Biochemist: The target is an XRE family transcriptional regulator from Enterobacterales.

Target sequence: MLKSSEVKLAKIIADLAIFLEFTSEELLDPDAAVEAMEQVAAELQLLDDEERSNLANIFIDLSNEYEGDKSEYVRDLPESLGLI

Starting antibody Fv, numbered sequentially along each chain: VH: EVQLVESGGGLVQPGGSLRLSCAASGFTYRLVWMNWVRQAPGKGLEWVANIHALGGFIYYVDSVRGRFTISRDNAKNSLYLQMNSLRAEDTAVYYCARLVYEKTGGERKYRYYWGQGTLVTVSS VL: DIQMTQSPSTLSASVGDRVTITCRASQSVIFYLAWYQQKPRKAPKLLIYKADSLQSGVPSRFSGSGSGTEFTLTISSLQPDDFATYYCQQYYANPRTFGGGTKVEIK

Co-folded model of the target and the binder:
Amino acid sequence: MLKSSEVKLAKIIADLAIFLEFTSEELLDPDAAVEAMEQVAAELQLLDDEERSNLANIFIDLSNEYEGDKSEYVRDLPESLGLI
Amino acid sequence: EVQLVESGGGLVQPGGSLRLSCAASGFTYRLVWMNWVRQAPGKGLEWVANIHALGGFIYYVDSVRGRFTISRDNAKNSLYLQMNSLRAEDTAVYYCARLVYEKTGGERKYRYYWGQGTLVTVSS
Amino acid sequence: DIQMTQSPSTLSASVGDRVTITCRASQSVIFYLAWYQQKPRKAPKLLIYKADSLQSGVPSRFSGSGSGTEFTLTISSLQPDDFATYYCQQYYANPRTFGGGTKVEIK
Repeated sequence: MLKSSEVKLAKIIADLAIFLEFTSEELLDPDAAVEAMEQVAAELQLLDDEERSNLANIFIDLSNEYEGDKSEYVRDLPESLGLI
Repeated sequence: EVQLVESGGGLVQPGGSLRLSCAASGFTYRLVWMNWVRQAPGKGLEWVANIHALGGFIYYVDSVRGRFTISRDNAKNSLYLQMNSLRAEDTAVYYCARLVYEKTGGERKYRYYWGQGTLVTVSS
Repeated sequence: DIQMTQSPSTLSASVGDRVTITCRASQSVIFYLAWYQQKPRKAPKLLIYKADSLQSGVPSRFSGSGSGTEFTLTISSLQPDDFATYYCQQYYANPRTFGGGTKVEIK
């Protein structure tokens, strides 16, 4: 059974990642967005294999709460963040 | 156009060392996973090692753990495999394979790129 | 390690035939399953990723299906260019592992 707090934290990560990826270049410097994602990935690298697999599954489930390109992007987060 | 070029293969005696390199040409915005995959003559594909571009995730197949070291130089867009204590069973074509995230012209795609391979022969 | 069992090891078919190749994982890989085509002395070419997503530039006669532990690659109408060896690969867990390959011979 997944804990509610884990799902909520994963949703916060997904929403911030979407902001970084989908915000226009006029509003957000692309290099800054990449640096932010690198910092997120660096912290997630501290998870063990089981924790990474669990978080990956949460992102896959969460992707169903988004539409279009955002849904596909969230479904791809495990690979983007190095969890899978 | 992105191209991956492996180098550093050759003939080496058992117990010897080689360093393989994989250089990318053409611009890639973001590299996600960088892998070495090998294929022994007449055999199937075997994944050897990977390293994630955004972080220090590093994994090895058990048969090479302690003998091979994967590393990267993101500034040079390059991937390396240091192979020590080589054995006859390490004889194979070694492929560089890289998963790349591209964000160009509003299009967001993951693309796999493979090099043509470099032959490593371990024989006395 | 997750073992990938691929069947058949060799398959003979005629141009125009429907070809099905099966891949079974020793434990669930969800949908993190890829299919590769390899011709002699060439690097592998990605056909399918995420079990059923067609890679850009790959002909639509190729399709993938399955999830969990059972996966299939289908070629709806075999063409002369499809004479090759096919590999499945799981990329859910490390070490990444490949199936043993299926050699498709046109007869």

Structural biologist: All the structures and binding effects we discuss are computed rather than measured.

Biochemist: What does heavy-chain Met34Glu, in CDR-H1, do?

Structural biologist: Predicted affinity increases. Neither methionine nor glutamate makes a steady contact with the target. Elsewhere, light-chain Lys50 comes near the target's Arg75, a pairing of like charges, so the contacts don't explain the gain. Glu34 is carried forward.

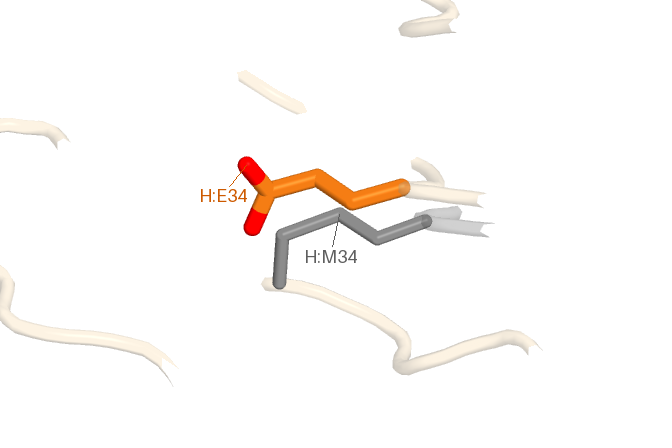
Heavy-chain Met34Glu has no target residue close enough to draw; close-ups show the old side chain in gray, the new in orange and target residues in blue. These views use one predicted model apiece and draw its polar contacts as dashes; only those that persist from model to model count as bonds in the text.

Biochemist: And light-chain Tyr32Met, in CDR-L1?

Structural biologist: Predicted affinity decreases from that of the best design so far. Tyrosine rests against the target's Ile60, Glu79 and Ile84. Methionine keeps the isoleucines but loses Glu79, though light-chain Tyr91 now leans on that residue. A flexible side chain probably fills this site less well than a flat ring. Tyrosine stays.

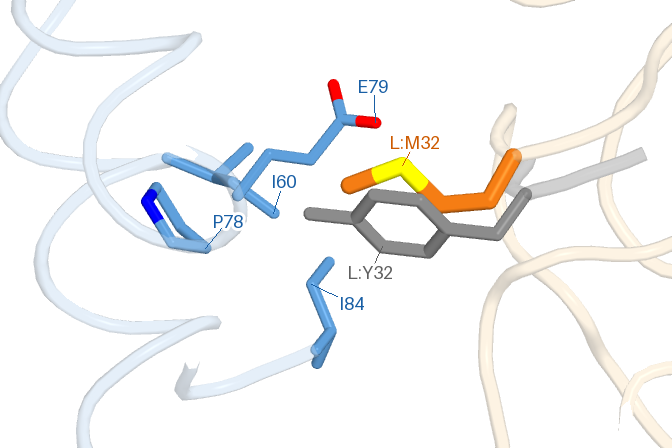
Light-chain Tyr32Met with target Ile60, Pro78, Glu79 and Ile84.

Biochemist: What about heavy-chain Arg30Asn in CDR-H1 and Leu54Val in CDR-H2, with light-chain Tyr92His in CDR-L3?

Structural biologist: Predicted affinity decreases sharply, and the variant is dropped. Beforehand, Arg30 forms a salt bridge with the target's Glu21, Leu54 lies against its Glu38, and Tyr92 against its Ile84. The variant has no reliably modelled position on the target. Losing a charge and shrinking the other side chains could all matter, but no single swap can be blamed.

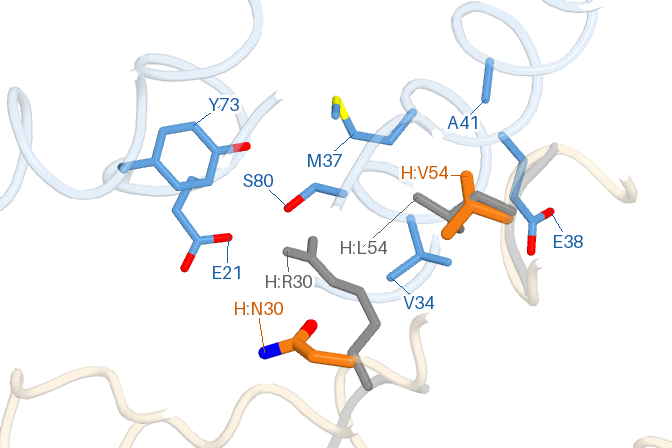
Heavy-chain Leu54Val and Arg30Asn with target residues including Glu21, Glu38 and Ala41.

Biochemist: Suppose we combine heavy-chain His52Tyr and Phe57Trp, in CDR-H2, with light-chain Phe31Gln, in CDR-L1.

Structural biologist: That decreases predicted affinity, so none is kept. His52 hydrogen-bonds to the target backbone at Glu79, Ser80 and Gly82, whereas tyrosine bonds at Ser80 and Leu81. Trp57 retains phenylalanine's contacts with target Gln45, Arg52 and Gly82, and adds Leu44 and a bond to Gln45's backbone. Gln31 only grazes target Arg75, where phenylalanine covers both Arg75 and Ile60. Heavy-chain Arg30 and Lys103 also lose their salt bridges to target Glu21. Together, the losses seem to outweigh the additions.

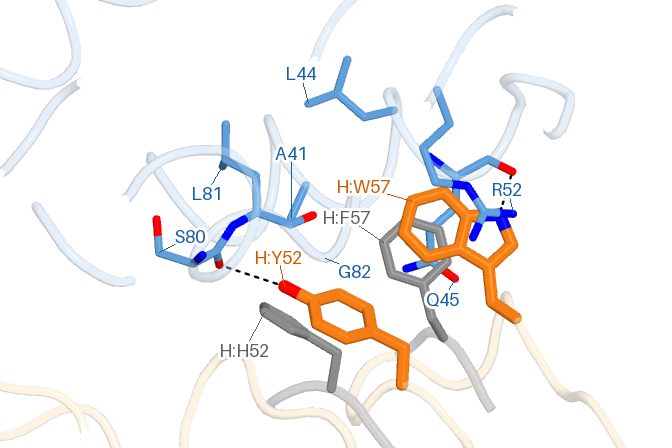
Heavy-chain Phe57Trp and His52Tyr with target residues including Gln45, Arg52, Ser80 and Gly82.

Biochemist: How about heavy-chain Gly55Phe, Phe57Asp and Tyr59Gln, all in CDR-H2?

Structural biologist: There is a large decrease in predicted affinity, and we keep the best design so far. In that design Gly55 brushes the target's Gln45, Phe57 sits against its Gln45, Arg52 and Gly82, and Tyr59 hydrogen-bonds to its Arg52. The variant's placement is too uncertain to describe. Bulk in place of glycine might distort the loop, but the swaps can't be separated.

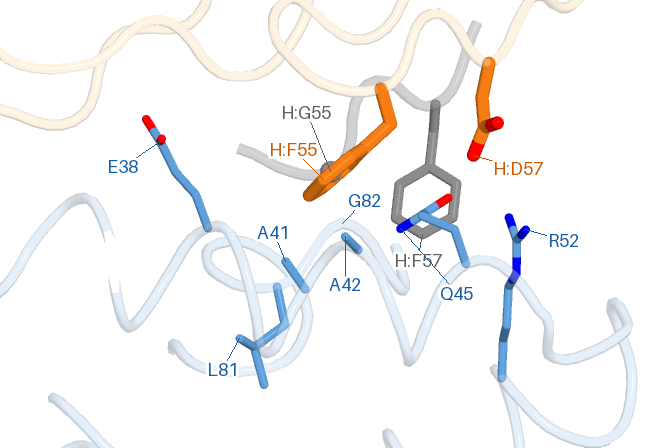
Heavy-chain Phe57Asp and Gly55Phe with target residues including Gln45, Arg52 and Gly82.

Biochemist: What happens with light-chain Tyr32Asn?

Structural biologist: Predicted affinity decreases, with no trustworthy model of the complex. A short polar amide probably can't replace a ring spanning the target's Ile60, Glu79 and Ile84. Tyrosine remains.

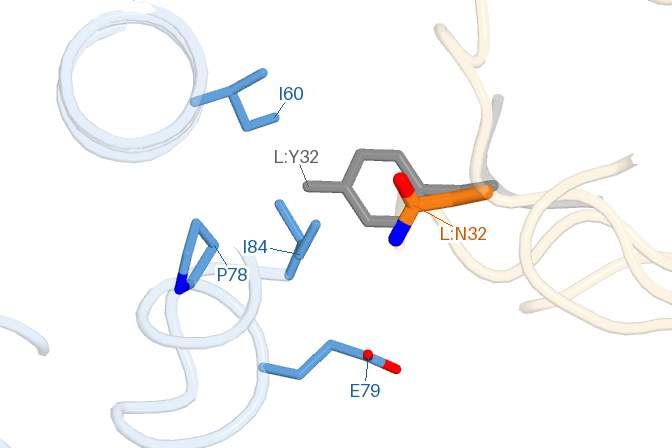
Light-chain Tyr32Asn with target Ile60, Pro78, Glu79 and Ile84.

Biochemist: And light-chain Tyr92Ser by itself?

Structural biologist: Predicted affinity is essentially unchanged. Tyrosine lies against the target's Ile84 and serine hardly reaches it, so this ring appears to contribute little. With nothing gained, Tyr92 stays.

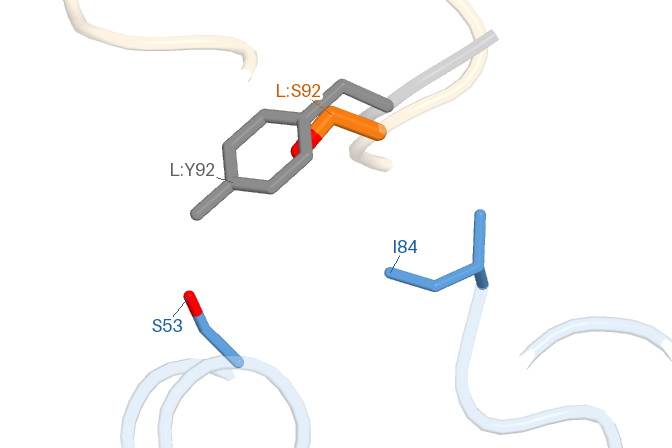
Light-chain Tyr92Ser with target Ser53 and Ile84.

Biochemist: What of heavy-chain Val32Leu, in CDR-H1?

Structural biologist: It leaves predicted affinity about level and isn't adopted. Valine skims the target's Glu79 and Ser80, leucine only Ser80, and heavy-chain His52 loses its bond to the target's Gly82 backbone. Such light contact seems to tolerate either aliphatic side chain.

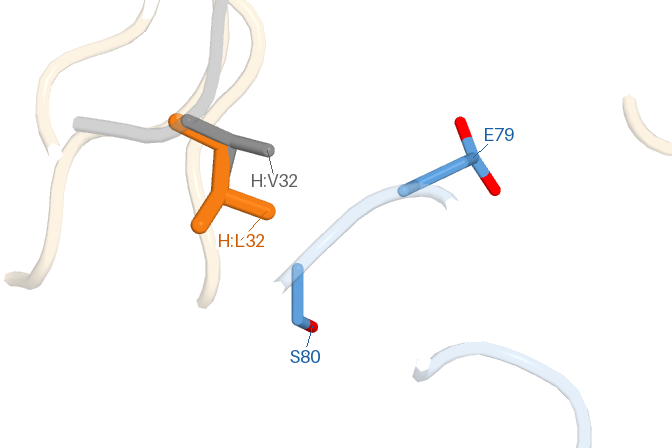
Heavy-chain Val32Leu with target Glu79 and Ser80.

Biochemist: How does light-chain Arg96Leu, in CDR-L3, fare?

Structural biologist: Predicted affinity decreases. Arginine hydrogen-bonds to the backbone of Ile84, which ends the target sequence, while leucine makes no lasting contact. The site likely suits a long hydrogen-bond donor, so arginine is retained.

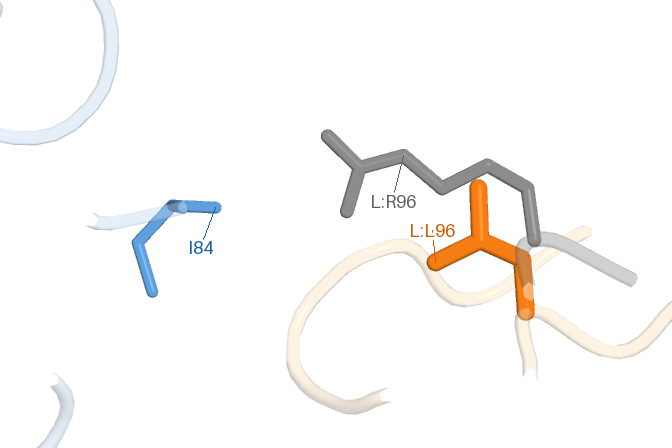
Light-chain Arg96Leu with target Ile84.

Biochemist: Now take heavy-chain Val32Ile and Tyr110Phe, the latter in CDR-H3, with light-chain Tyr91Leu in CDR-L3.

Structural biologist: Together they increase predicted affinity, and all are carried forward. Ile32 skims the target's Glu79 and Ser80 as valine does. Phe110 gives up tyrosine's hydrogen bond to target Ser80, stays against Asp76 and adds Glu79. Leu91 keeps tyrosine's faint touch on target Ile84 but not on Glu79. Elsewhere, heavy-chain Tyr101 settles against target Tyr73 and Asp76, while heavy-chain Trp33 and His52 lose some contact around target Gly82. Closer packing by CDR-H3 may be responsible, though no single swap can take the credit.

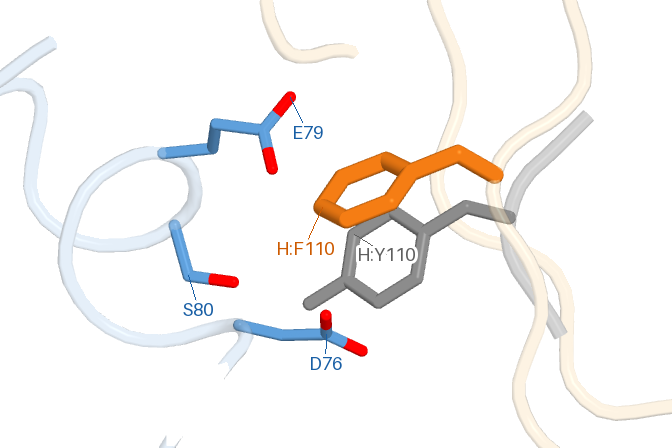
Heavy-chain Tyr110Phe with target Asp76, Glu79 and Ser80.

Biochemist: What does heavy-chain Arg30Lys do?

Structural biologist: Predicted affinity holds steady against the best design so far. Lysine preserves the salt bridge to the target's Glu21, suggesting that either positive side chain serves. Arginine stays.

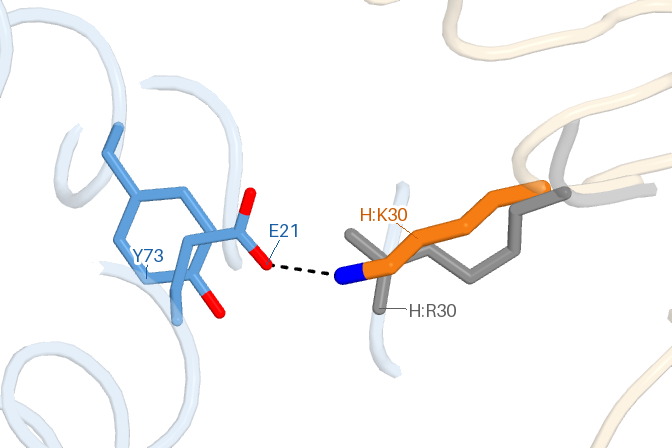
Heavy-chain Arg30Lys with target Glu21 and Tyr73.

Biochemist: And light-chain Tyr32Leu?

Structural biologist: The decrease in predicted affinity is large, so it is rejected. Tyrosine's contacts with the target's Ile60, Glu79 and Ile84 give way to a complex that can't be modelled dependably. Leucine is hydrophobic, so that property alone appears insufficient; the ring's shape and reach probably matter.

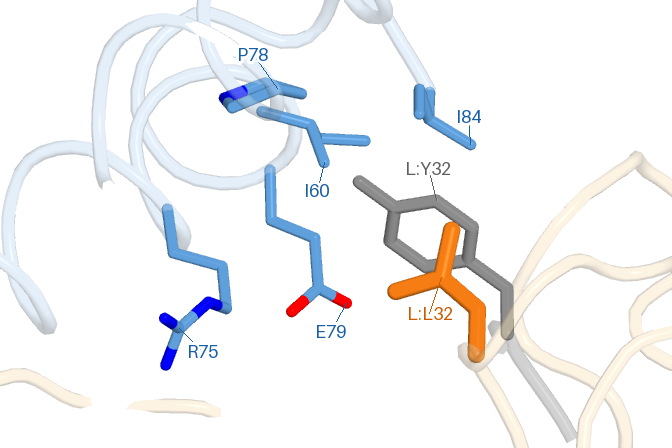
Light-chain Tyr32Leu with target residues including Ile60, Glu79 and Ile84.

Biochemist: What about heavy-chain Val100Thr, in CDR-H3?

Structural biologist: Predicted affinity hardly moves. Neither of these similarly shaped residues steadily touches the target. Heavy-chain Phe57 and Tyr59 regain contact with target Arg52, without evident benefit. Valine is kept.

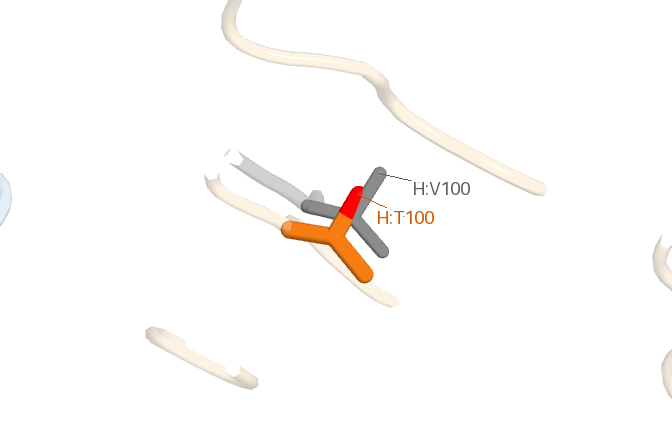
Heavy-chain Val100Thr, with no target residue close enough to draw.

Biochemist: How does light-chain Phe31Ala turn out?

Structural biologist: It decreases predicted affinity and is set aside. Phenylalanine covers the target's Ile60 and Arg75, and alanine holds neither. Light-chain Ile30 and Tyr32 also come away from Ile60. The ring probably supplies a broad surface suited to both isoleucine and arginine's long side chain.

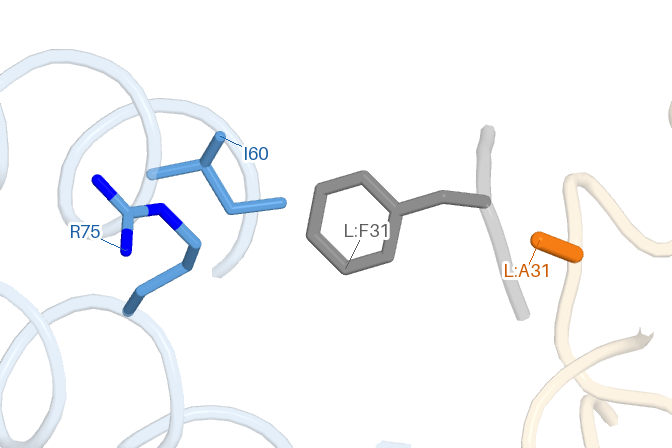
Light-chain Phe31Ala with target Ile60 and Arg75.

Biochemist: And light-chain Phe31Gly?

Structural biologist: Predicted affinity decreases here too. Glycine leaves the target's Ile60 and Arg75 without a partner at this position. Heavy-chain His52 recovers bonds to the target backbone at Glu79 and Gly82, but these apparently don't compensate. Phenylalanine stays.

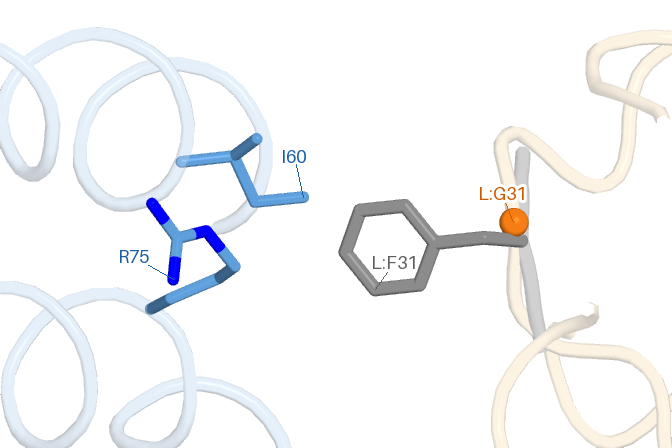
Light-chain Phe31Gly with target Ile60 and Arg75.

Biochemist: What happens with heavy-chain Phe57Ala?

Structural biologist: Predicted affinity increases greatly, and alanine is carried forward. In the best design so far, phenylalanine rests only against the target's Gln45. Alanine keeps that contact and adds a hydrogen bond to Gln45 through its own backbone. Heavy-chain His52 also gains contact with target Gln45, Trp33 with target Gly82, and Ile32 with target Ser80, although heavy-chain Tyr101 leaves target Asp76. My inference is that a small nonpolar side chain lets CDR-H2 sit closer.

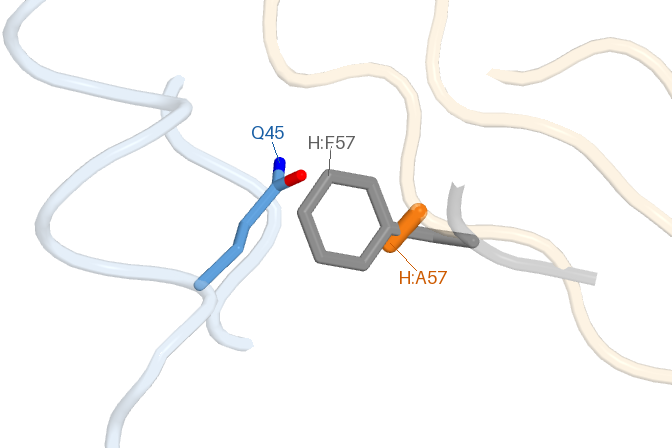
Heavy-chain Phe57Ala with target Gln45.

Biochemist: And light-chain Tyr32Thr?

Structural biologist: A decrease in predicted affinity follows, so tyrosine stays. Threonine only brushes the target's Ile84 and loses Ile60 and Glu79. Like the other replacements here, it seems unable to match the ring's coverage.

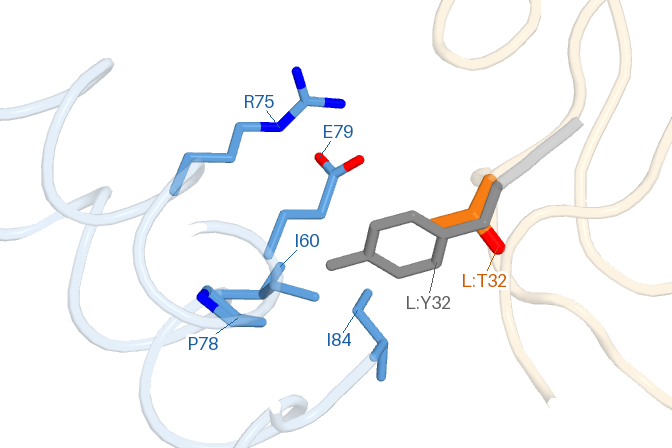
Light-chain Tyr32Thr with target residues including Ile60, Glu79 and Ile84.

Biochemist: Which design is best overall?

Structural biologist: The one carrying heavy-chain Val32Ile, Met34Glu, Phe57Ala and Tyr110Phe, plus light-chain Tyr91Leu. Its predicted affinity is far above the starting design's, and its interface is modelled with confidence.

Final sequence: VH: EVQLVESGGGLVQPGGSLRLSCAASGFTYRLIWENWVRQAPGKGLEWVANIHALGGAIYYVDSVRGRFTISRDNAKNSLYLQMNSLRAEDTAVYYCARLVYEKTGGERKFRYYWGQGTLVTVSS VL: DIQMTQSPSTLSASVGDRVTITCRASQSVIFYLAWYQQKPRKAPKLLIYKADSLQSGVPSRFSGSGSGTEFTLTISSLQPDDFATYYCQQLYANPRTFGGGTKVEIK

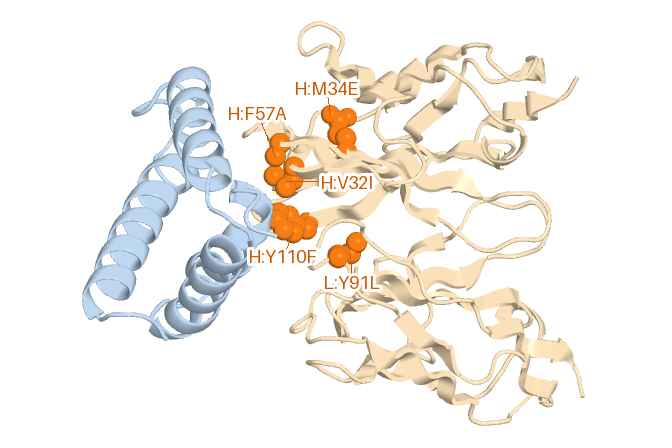
The whole final complex, with the target in pale blue, the binder in pale orange and side chains that differ from the start as orange spheres.

Biochemist: So what does this target want from a binder?

Structural biologist: The predictions favor aromatic rings at light-chain 31 and 32, covering the target's Ile60, Arg75, Glu79 and Ile84. They favor a long donor, light-chain Arg96, which bonds to the target's Ile84 backbone in earlier models, and small alanine at heavy-chain 57 beside target Gln45. Heavy-chain Glu34 is favored for reasons the contacts don't reveal, and heavy-chain Ile32 and Phe110 with light-chain Leu91 only as a group.

In the final model, positive side chains meet the target's acidic ones: heavy-chain Arg30, Lys103 and Arg108 at Glu21, and light-chain Lys50 at Asp76 and Glu79. Heavy-chain Trp33 and His52 hydrogen-bond to the backbone of the target's last stretch, and heavy-chain Tyr59 to its Arg52, though none of these is changed alone.

Lysine is tolerated at heavy-chain 30, threonine at heavy-chain 100 and serine at light-chain 92. The predictions argue against removing the rings at light-chain 31 and 32, putting leucine at light-chain 96, or keeping bulky phenylalanine at heavy-chain 57.